Scientist: One aspartate juts from a loop beside the helices of this site, on a LysR family transcriptional regulator from Klebsiella pneumoniae. I have a nanobody designed against that surface.

The target is: MREELDFKSLRFFSALYRLGNVSPAADALDISQPTGSLLLKKLRDHFADPLFVRVGQRMIPTPRADAIAPHHLDSSPACR

The starting binder is: QVQLVESGGGSAQPGGSLRLSCAVSGSGFTPLLMGWFRQAPGKQRELVARISKSGSRKNYADSVKGRFTISRDNGWNTVYLQSNSLKPEDSAVYYCNVFVLPRGTFYVDQYWGQGTQVTVSS

This is the structural model for those sequences.
């Protein structure tokens, strides 16, 4: 399960986490949507987890994906 | 450090035009997806236009298709929104939105501009 995850797959994970769908995540990295879907499959196999599930029009992170994501987010708590 | 500088907002008459600009400054990162969102009072922020890293793919909200054009100049890390045939319903605060890849990382970061007001008289 280790050794096959590269920076390309991790960049896609981060983009998908931020953007909530495969198409805009692929656009952010200038890759095709089929390539993005393949990277998501690679991530799912590596972490043995769906990482994102479709809810309506969006891909929502699983608890496992939340644990992987960077903790330094640019949210504005003062504006809640 | 990533900094966004928005300009080009202001007042317009119906049928008029405005050109919004957002320059991304700083070092140690590569700009990726760029775009514009807008928020009118009492409404949720909505996507207006988005442009891919190379500029090869562009997406527009249905309400602005044919009237607005997004473009970018990667030499100056600047995204533009040419807003033609303006209508009163285009009045909103427009926000620049930029994703970047910091050097030496795999984490995609997101930044928002401070917003610029566009007002189209009714």
């Amino acid at each position: 399960m280790r050794e096959e995850l590269d920076f390309k797959s991790l960049r896609f994970f981060s983009a998908l986490y931020r953007l909530g769908n495969v198409s805009p995540a692929a656009d952010a990295l200038d890759i095709s949507q089929p390539t993005g879907s393949l990277l998501l499959k690679k991530l799912r196999d590596h972490f043995a987890d769906p990482l994102f599930v479709r809810v309506g029009q969006r891909m929502i992170p699983t608890p496992r994906a939340d644990a992987i994501a960077p903790h330094h987010l640019d949210s504005s708590p003062a504006c809640r | 450090q990533v900094q966004l500088v928005e300009s080009g907002g202001g007042s317009a008459q119906p049928g008029g035009s405005l050109r919004l600009s957002c320059a991304v400054s700083g070092s140690g990162f590569t700009p990726l997806l760029m775009g514009w969102f807008r928020q009118a009072p009492g409404k949720q922020r909505e996507l207006v236009a988005r442009i891919s890293k190379s500029g090869s793919r562009k997406n527009y909200a249905d309400s602005v298709k044919g009237r607005f054009t997004i473009s970018r100049d990667n030499g100056w890390n600047t995204v533009y929104l040419q807003s033609n045939s303006l209508k009163p319903e285009d009045s909103a605060v427009y926000y620049c939105n930029v994703f970047v890849l910091p050097r030496g990382t795999f984490y995609v970061d997101q930044y928002w501009g401070q917003g610029t007001q566009v007002t189209v008289s009714s």

Colleague: Every structure here is modelled, and every effect on binding comes from calculation, not measurement. Numbering runs sequentially along each chain, with no antibody scheme.

Scientist: Take L33W/R50L/S54Y. The binder's L33, in CDR1, rests against target L19, D27 and A28. In CDR2, R50 grazes target L19 and P24, and S54 hydrogen-bonds to that loop aspartate, D30. Would this make a poorer binder?

Colleague: Yes, a far poorer one is predicted, with no reliable pose. Tryptophan may be too bulky, but the three substitutions can't be separated.

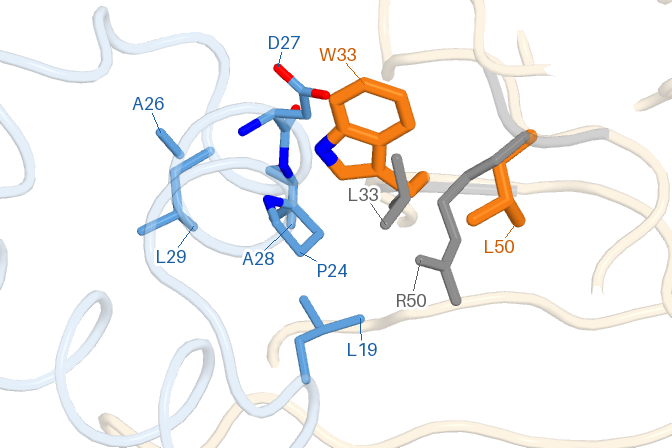
L33W/R50L laid onto the earlier pose, with old side chains gray, new ones orange and target residues, including L19, P24, D27 and A28, blue. Only one of the repeated predictions is pictured each time, with dashes for its possible hydrogen bonds; the text goes by what most predictions agree on, which may be fewer bonds.

Scientist: L33I/S54G/F106L also alters CDR3, where F106 lies against target L10 and R11. Does it reduce affinity?

Colleague: Yes, predicted affinity drops sharply, and the binder's placement becomes uncertain. Reshaped packing or the missing serine hydroxyl could be responsible.

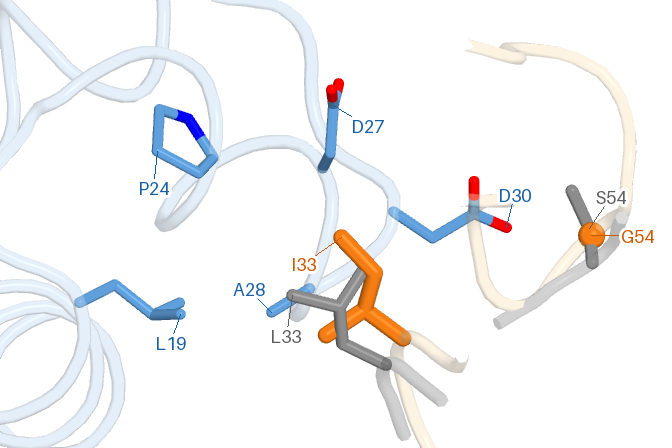
L33I/S54G beside target L19, P24, D27, A28 and D30.

Scientist: Is R50Y alone, at that glancing contact with target L19 and P24, expected to enhance or reduce affinity?

Colleague: It's expected to reduce it. No dependable pose emerges, though a rigid ring may fit less easily than flexible arginine.

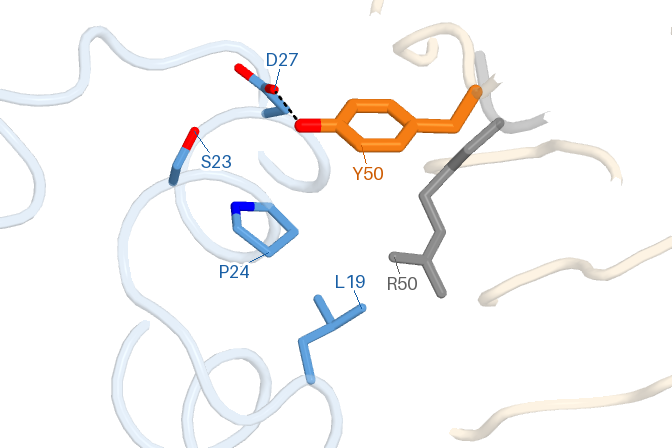
R50Y with target L19, S23, P24 and D27.

Scientist: Tell me what S54G/F106R does, replacing the serine at target D30 and the ring at target L10 and R11.

Colleague: It greatly lowers predicted affinity and leaves the pose unresolved. Arginine might repel target R11, while glycine gives up a side-chain hydrogen bond.

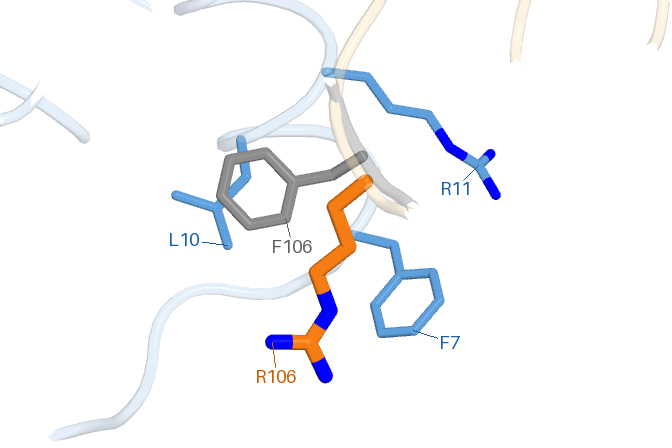
F106R near target F7, L10 and R11.

Scientist: CDR3's F99 leans on target L19. If F99Q were the only difference, would binding stay the same?

Colleague: No, it's predicted to fall steeply, with no trustworthy pose. Polar glutamine is probably a poor replacement for a ring covering leucine.

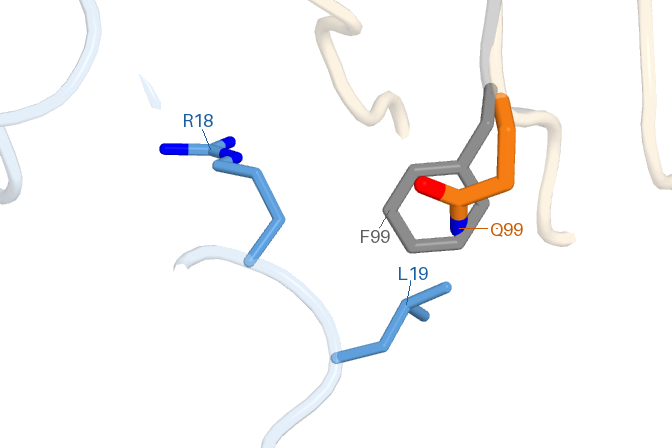
F99Q beside target R18 and L19.

Scientist: Suppose L33G/L101M were present, changing the leucine on target L19, D27 and A28 and the CDR3 leucine on target R11. A poorer binder?

Colleague: Yes, far poorer in the model, and not reliably placed. Glycine would strip away the packing at 33, although methionine may contribute too.

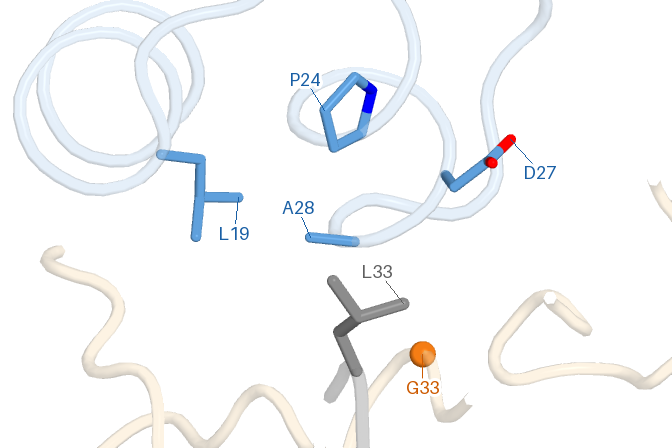
L33G facing target L19, P24, D27 and A28.

Scientist: Does R50H, again at the edge of target L19 and P24, reduce affinity?

Colleague: Yes, computed affinity declines, and the pose is uncertain. Both rings fare worse than arginine, so its reach or charge may matter, though such faint contacts don't explain it.

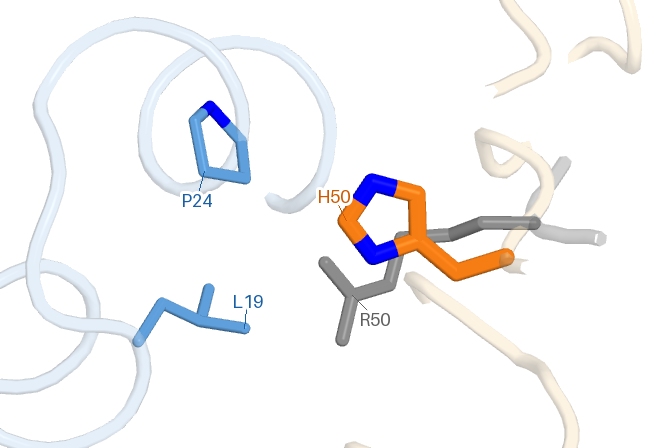
R50H near target L19 and P24.

Scientist: The start is still the running best, then. Its S52, in CDR2, touches target D27. Should S52N enhance or reduce affinity?

Colleague: It's expected to enhance it, and is carried forward. N52 sits against target D30, and binder K53 gains a backbone hydrogen bond to D30, while binder R57 loses its bond to the backbone of target I31. The longer polar side chain seems to settle CDR2 around the aspartate.

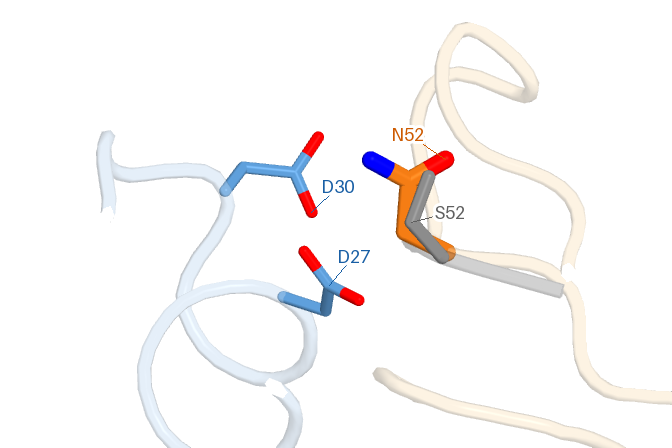
S52N with target D27 and D30.

Scientist: Binder S54 now bonds to target D30 through both backbone and side chain. Tell me what S54K does.

Colleague: It leaves predicted affinity about unchanged, so serine stays. K54 merely rests against D30, and binder K53's bond goes too. Gains may offset that: binder N52 hydrogen-bonds to D30, and binder Y107 meets target S14.

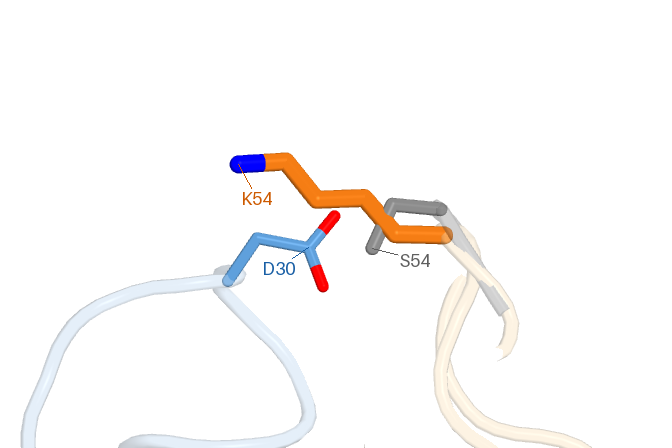
S54K beside target D30.

Scientist: If L33F, over target L19, D27 and A28, were the only change to the running best, would binding hold?

Colleague: No, modelled binding decreases greatly, with no credible pose. Every replacement here has been part of a losing design, which suggests leucine's shape matters beyond its hydrophobicity.

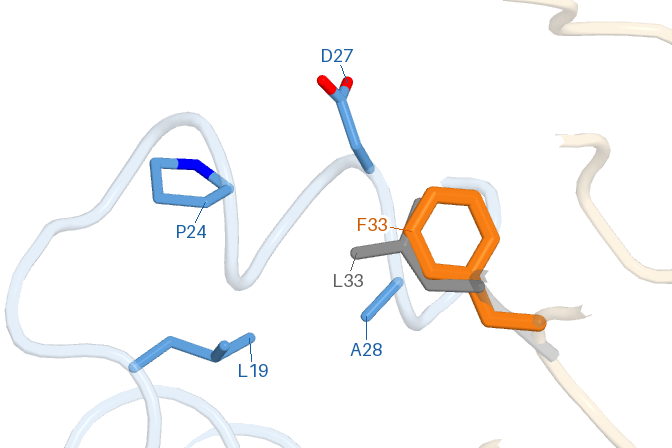
L33F with target L19, P24, D27 and A28.

Scientist: CDR3's V108 makes backbone hydrogen bonds to target S14 and R18, and touches S14 and A15. Would V108I give a poorer binder?

Colleague: No, a better one is predicted, and it becomes the running best. I108 keeps both bonds and contacts target A15 and L29. The extra carbon probably fills spare hydrophobic space.

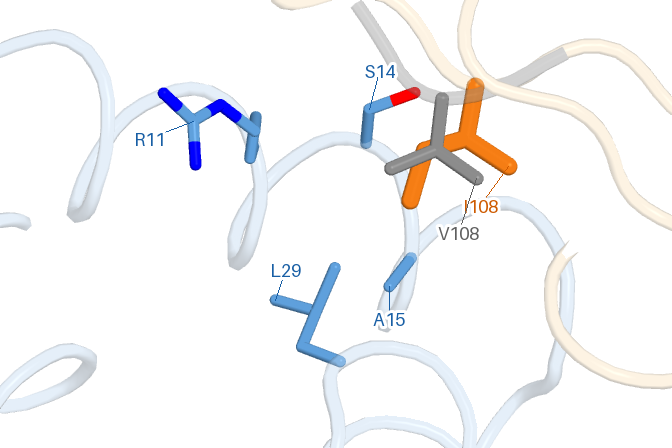
V108I among target R11, S14, A15 and L29.

Scientist: Binder R50 skims target L19 and P24, F106 covers target F7, L10 and R11, and Y107 meets target P70 and L73. Does R50K/F106L/Y107F reduce affinity?

Colleague: Yes, heavily, by prediction, and no clear pose remains. Every variant lacking a ring at 106 has fared badly, but always alongside other substitutions.

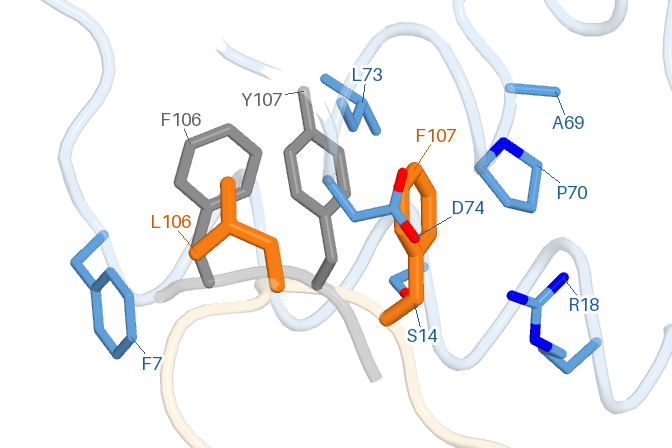
F106L/Y107F near target F7, S14, R18, P70 and L73.

Scientist: P102F/F106Y changes that same ring, plus a CDR3 proline with no stable target contact. Enhancing or reducing?

Colleague: Expected to be enhancing, and both are kept. Y106 stays on target L10 and R11, leaves F7, and adds a backbone hydrogen bond to target S14, which may help. F102 makes no lasting contact, and this step can't divide the credit.

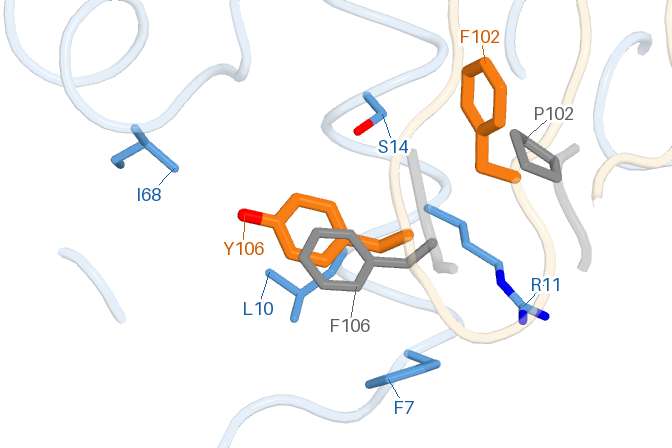
P102F/F106Y with target F7, L10, R11, S14 and I68.

Scientist: CDR2's K58 has no consistent partner on the target. What does K58I do to affinity?

Colleague: It leaves the prediction about level and isn't adopted. Isoleucine finds no partner either, which is probably why.

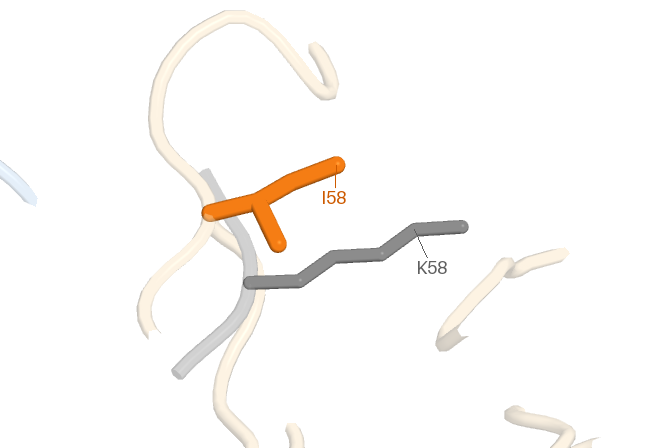
K58I, with no target residue close enough to draw.

Scientist: In CDR3, L101 touches target R11, and T105 makes a backbone hydrogen bond to it. With only L101F/T105I changed, would binding remain the same?

Colleague: No, a large decrease is predicted, without a reliable pose. Two bulkier side chains may crowd that arginine.

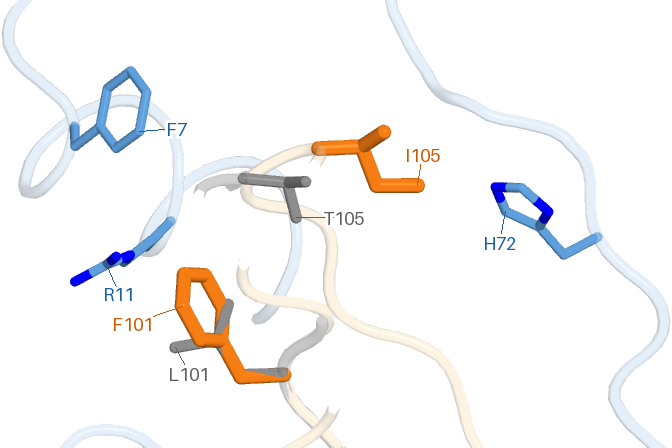
L101F/T105I laid onto the earlier pose, near target F7, R11 and H72.

Scientist: Suppose S56K were present, at a CDR2 serine with no regular target contact. Would the binder be poorer?

Colleague: No, it's modelled as about equally good, and serine stays. Lysine also makes no steady contact, so its charge apparently adds little.

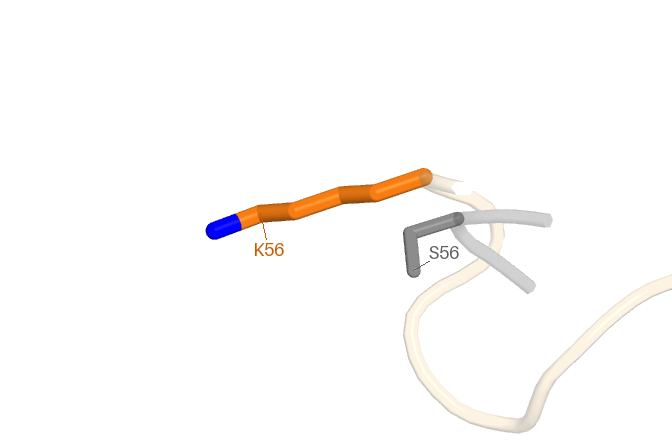
S56K, with no target residue within drawing range.

Scientist: Does S54A/L101F reduce affinity? The serine bonds twice to target D30, and the leucine lies on target R11.

Colleague: Yes, the computed loss is large. A54 keeps only the backbone bond. F101 touches target F7 and R11, but binder Y106 loses its R11 contact and S14 bond, and binder I108 its packing against S14. The missing hydroxyl, a ring displacing its neighbours, or both could explain it.

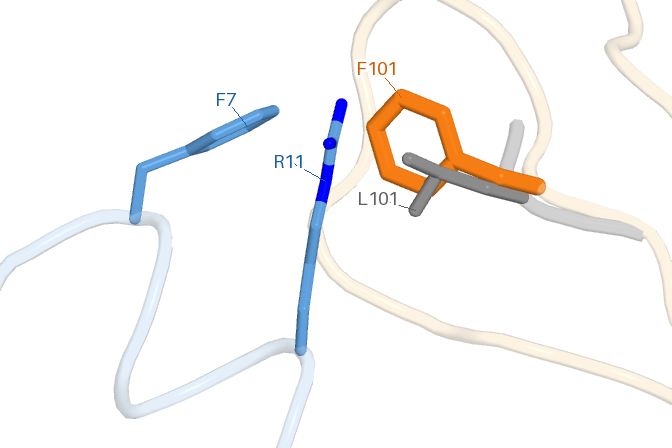
L101F beside target F7 and R11.

Scientist: Binder K53 bonds through its backbone to target D30, F99 lies against target R18 and L19, and CDR3's Q110 has no stable contact. Is K53R/F99Y/Q110G expected to enhance or reduce affinity?

Colleague: It's expected to enhance it, and all three join the running best. Their contacts are unchanged, while CDR1's L32 picks up target A28. The binder may sit a little differently, but no single substitution can take the credit.

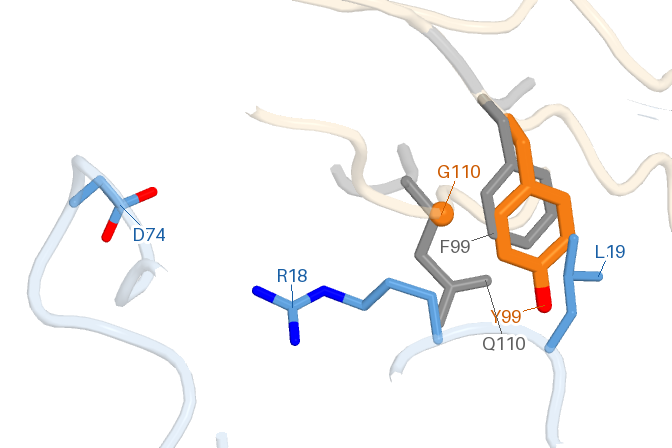
F99Y/Q110G with target R18, L19 and D74.

Scientist: Binder F102 still has no lasting target contact. Tell me what reverting it, F102P, does.

Colleague: It lowers predicted affinity, so phenylalanine stays. Proline makes no steady contact either, but binder L32 loses target A28. The effect is presumably indirect, perhaps through the shape of CDR3.

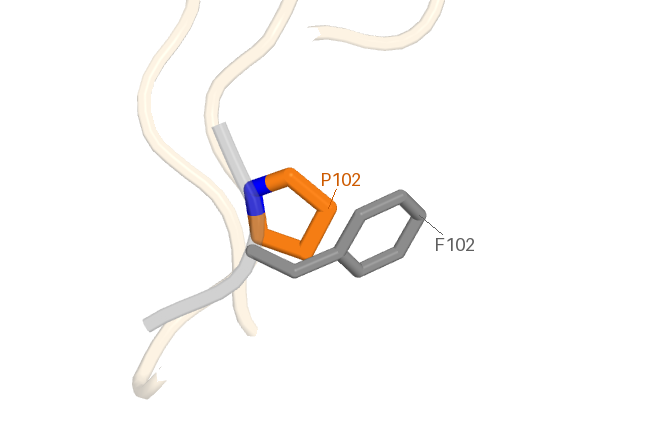
F102P, with no target residue near enough to show.

Scientist: Which design is best overall?

Colleague: The one carrying S52N/K53R/F99Y/P102F/F106Y/V108I/Q110G. It's predicted to bind far better than the start, with a confidently modelled interface.

Its sequence is: QVQLVESGGGSAQPGGSLRLSCAVSGSGFTPLLMGWFRQAPGKQRELVARINRSGSRKNYADSVKGRFTISRDNGWNTVYLQSNSLKPEDSAVYYCNVYVLFRGTYYIDGYWGQGTQVTVSS

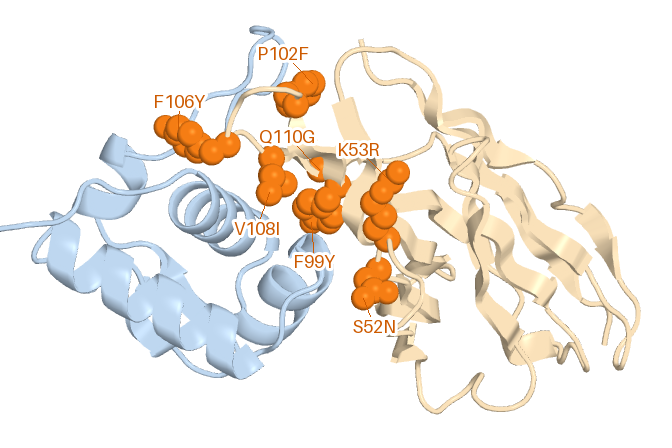
The whole final complex, with the target pale blue, the binder pale orange and side chains that differ from the start as orange spheres.

Scientist: So what does this target want from a binder?

Colleague: The predictions favor a polar CDR2 around the target's aspartates: N52 against D27 and D30, the R53 backbone and S54 bonding to D30, and R57 forming a salt bridge with D27. In CDR1, they favor L32 on target A28 and leucine at 33 over target L19, P24, D27 and A28.

In CDR3, they favor aromatic rings at 99, on target R18 and L19; at 106, on target L10, R11 and P70; and at 107, on target P70 and L73. Leucine at 101 covers target R11. Isoleucine at 108 sits against target A15 while its backbone bonds to S14 and R18, and binder D109 pairs with target R18 and R80. Phenylalanine is favored over proline at 102, despite lacking a steady contact.

They argue against phenylalanine at binder position 33, glutamine at 99, and tyrosine or histidine at 50. Less certainly, since these come only in combinations, they disfavor other replacements at 33, glycine or alanine at 54, phenylalanine at 101 and losing the ring at 106.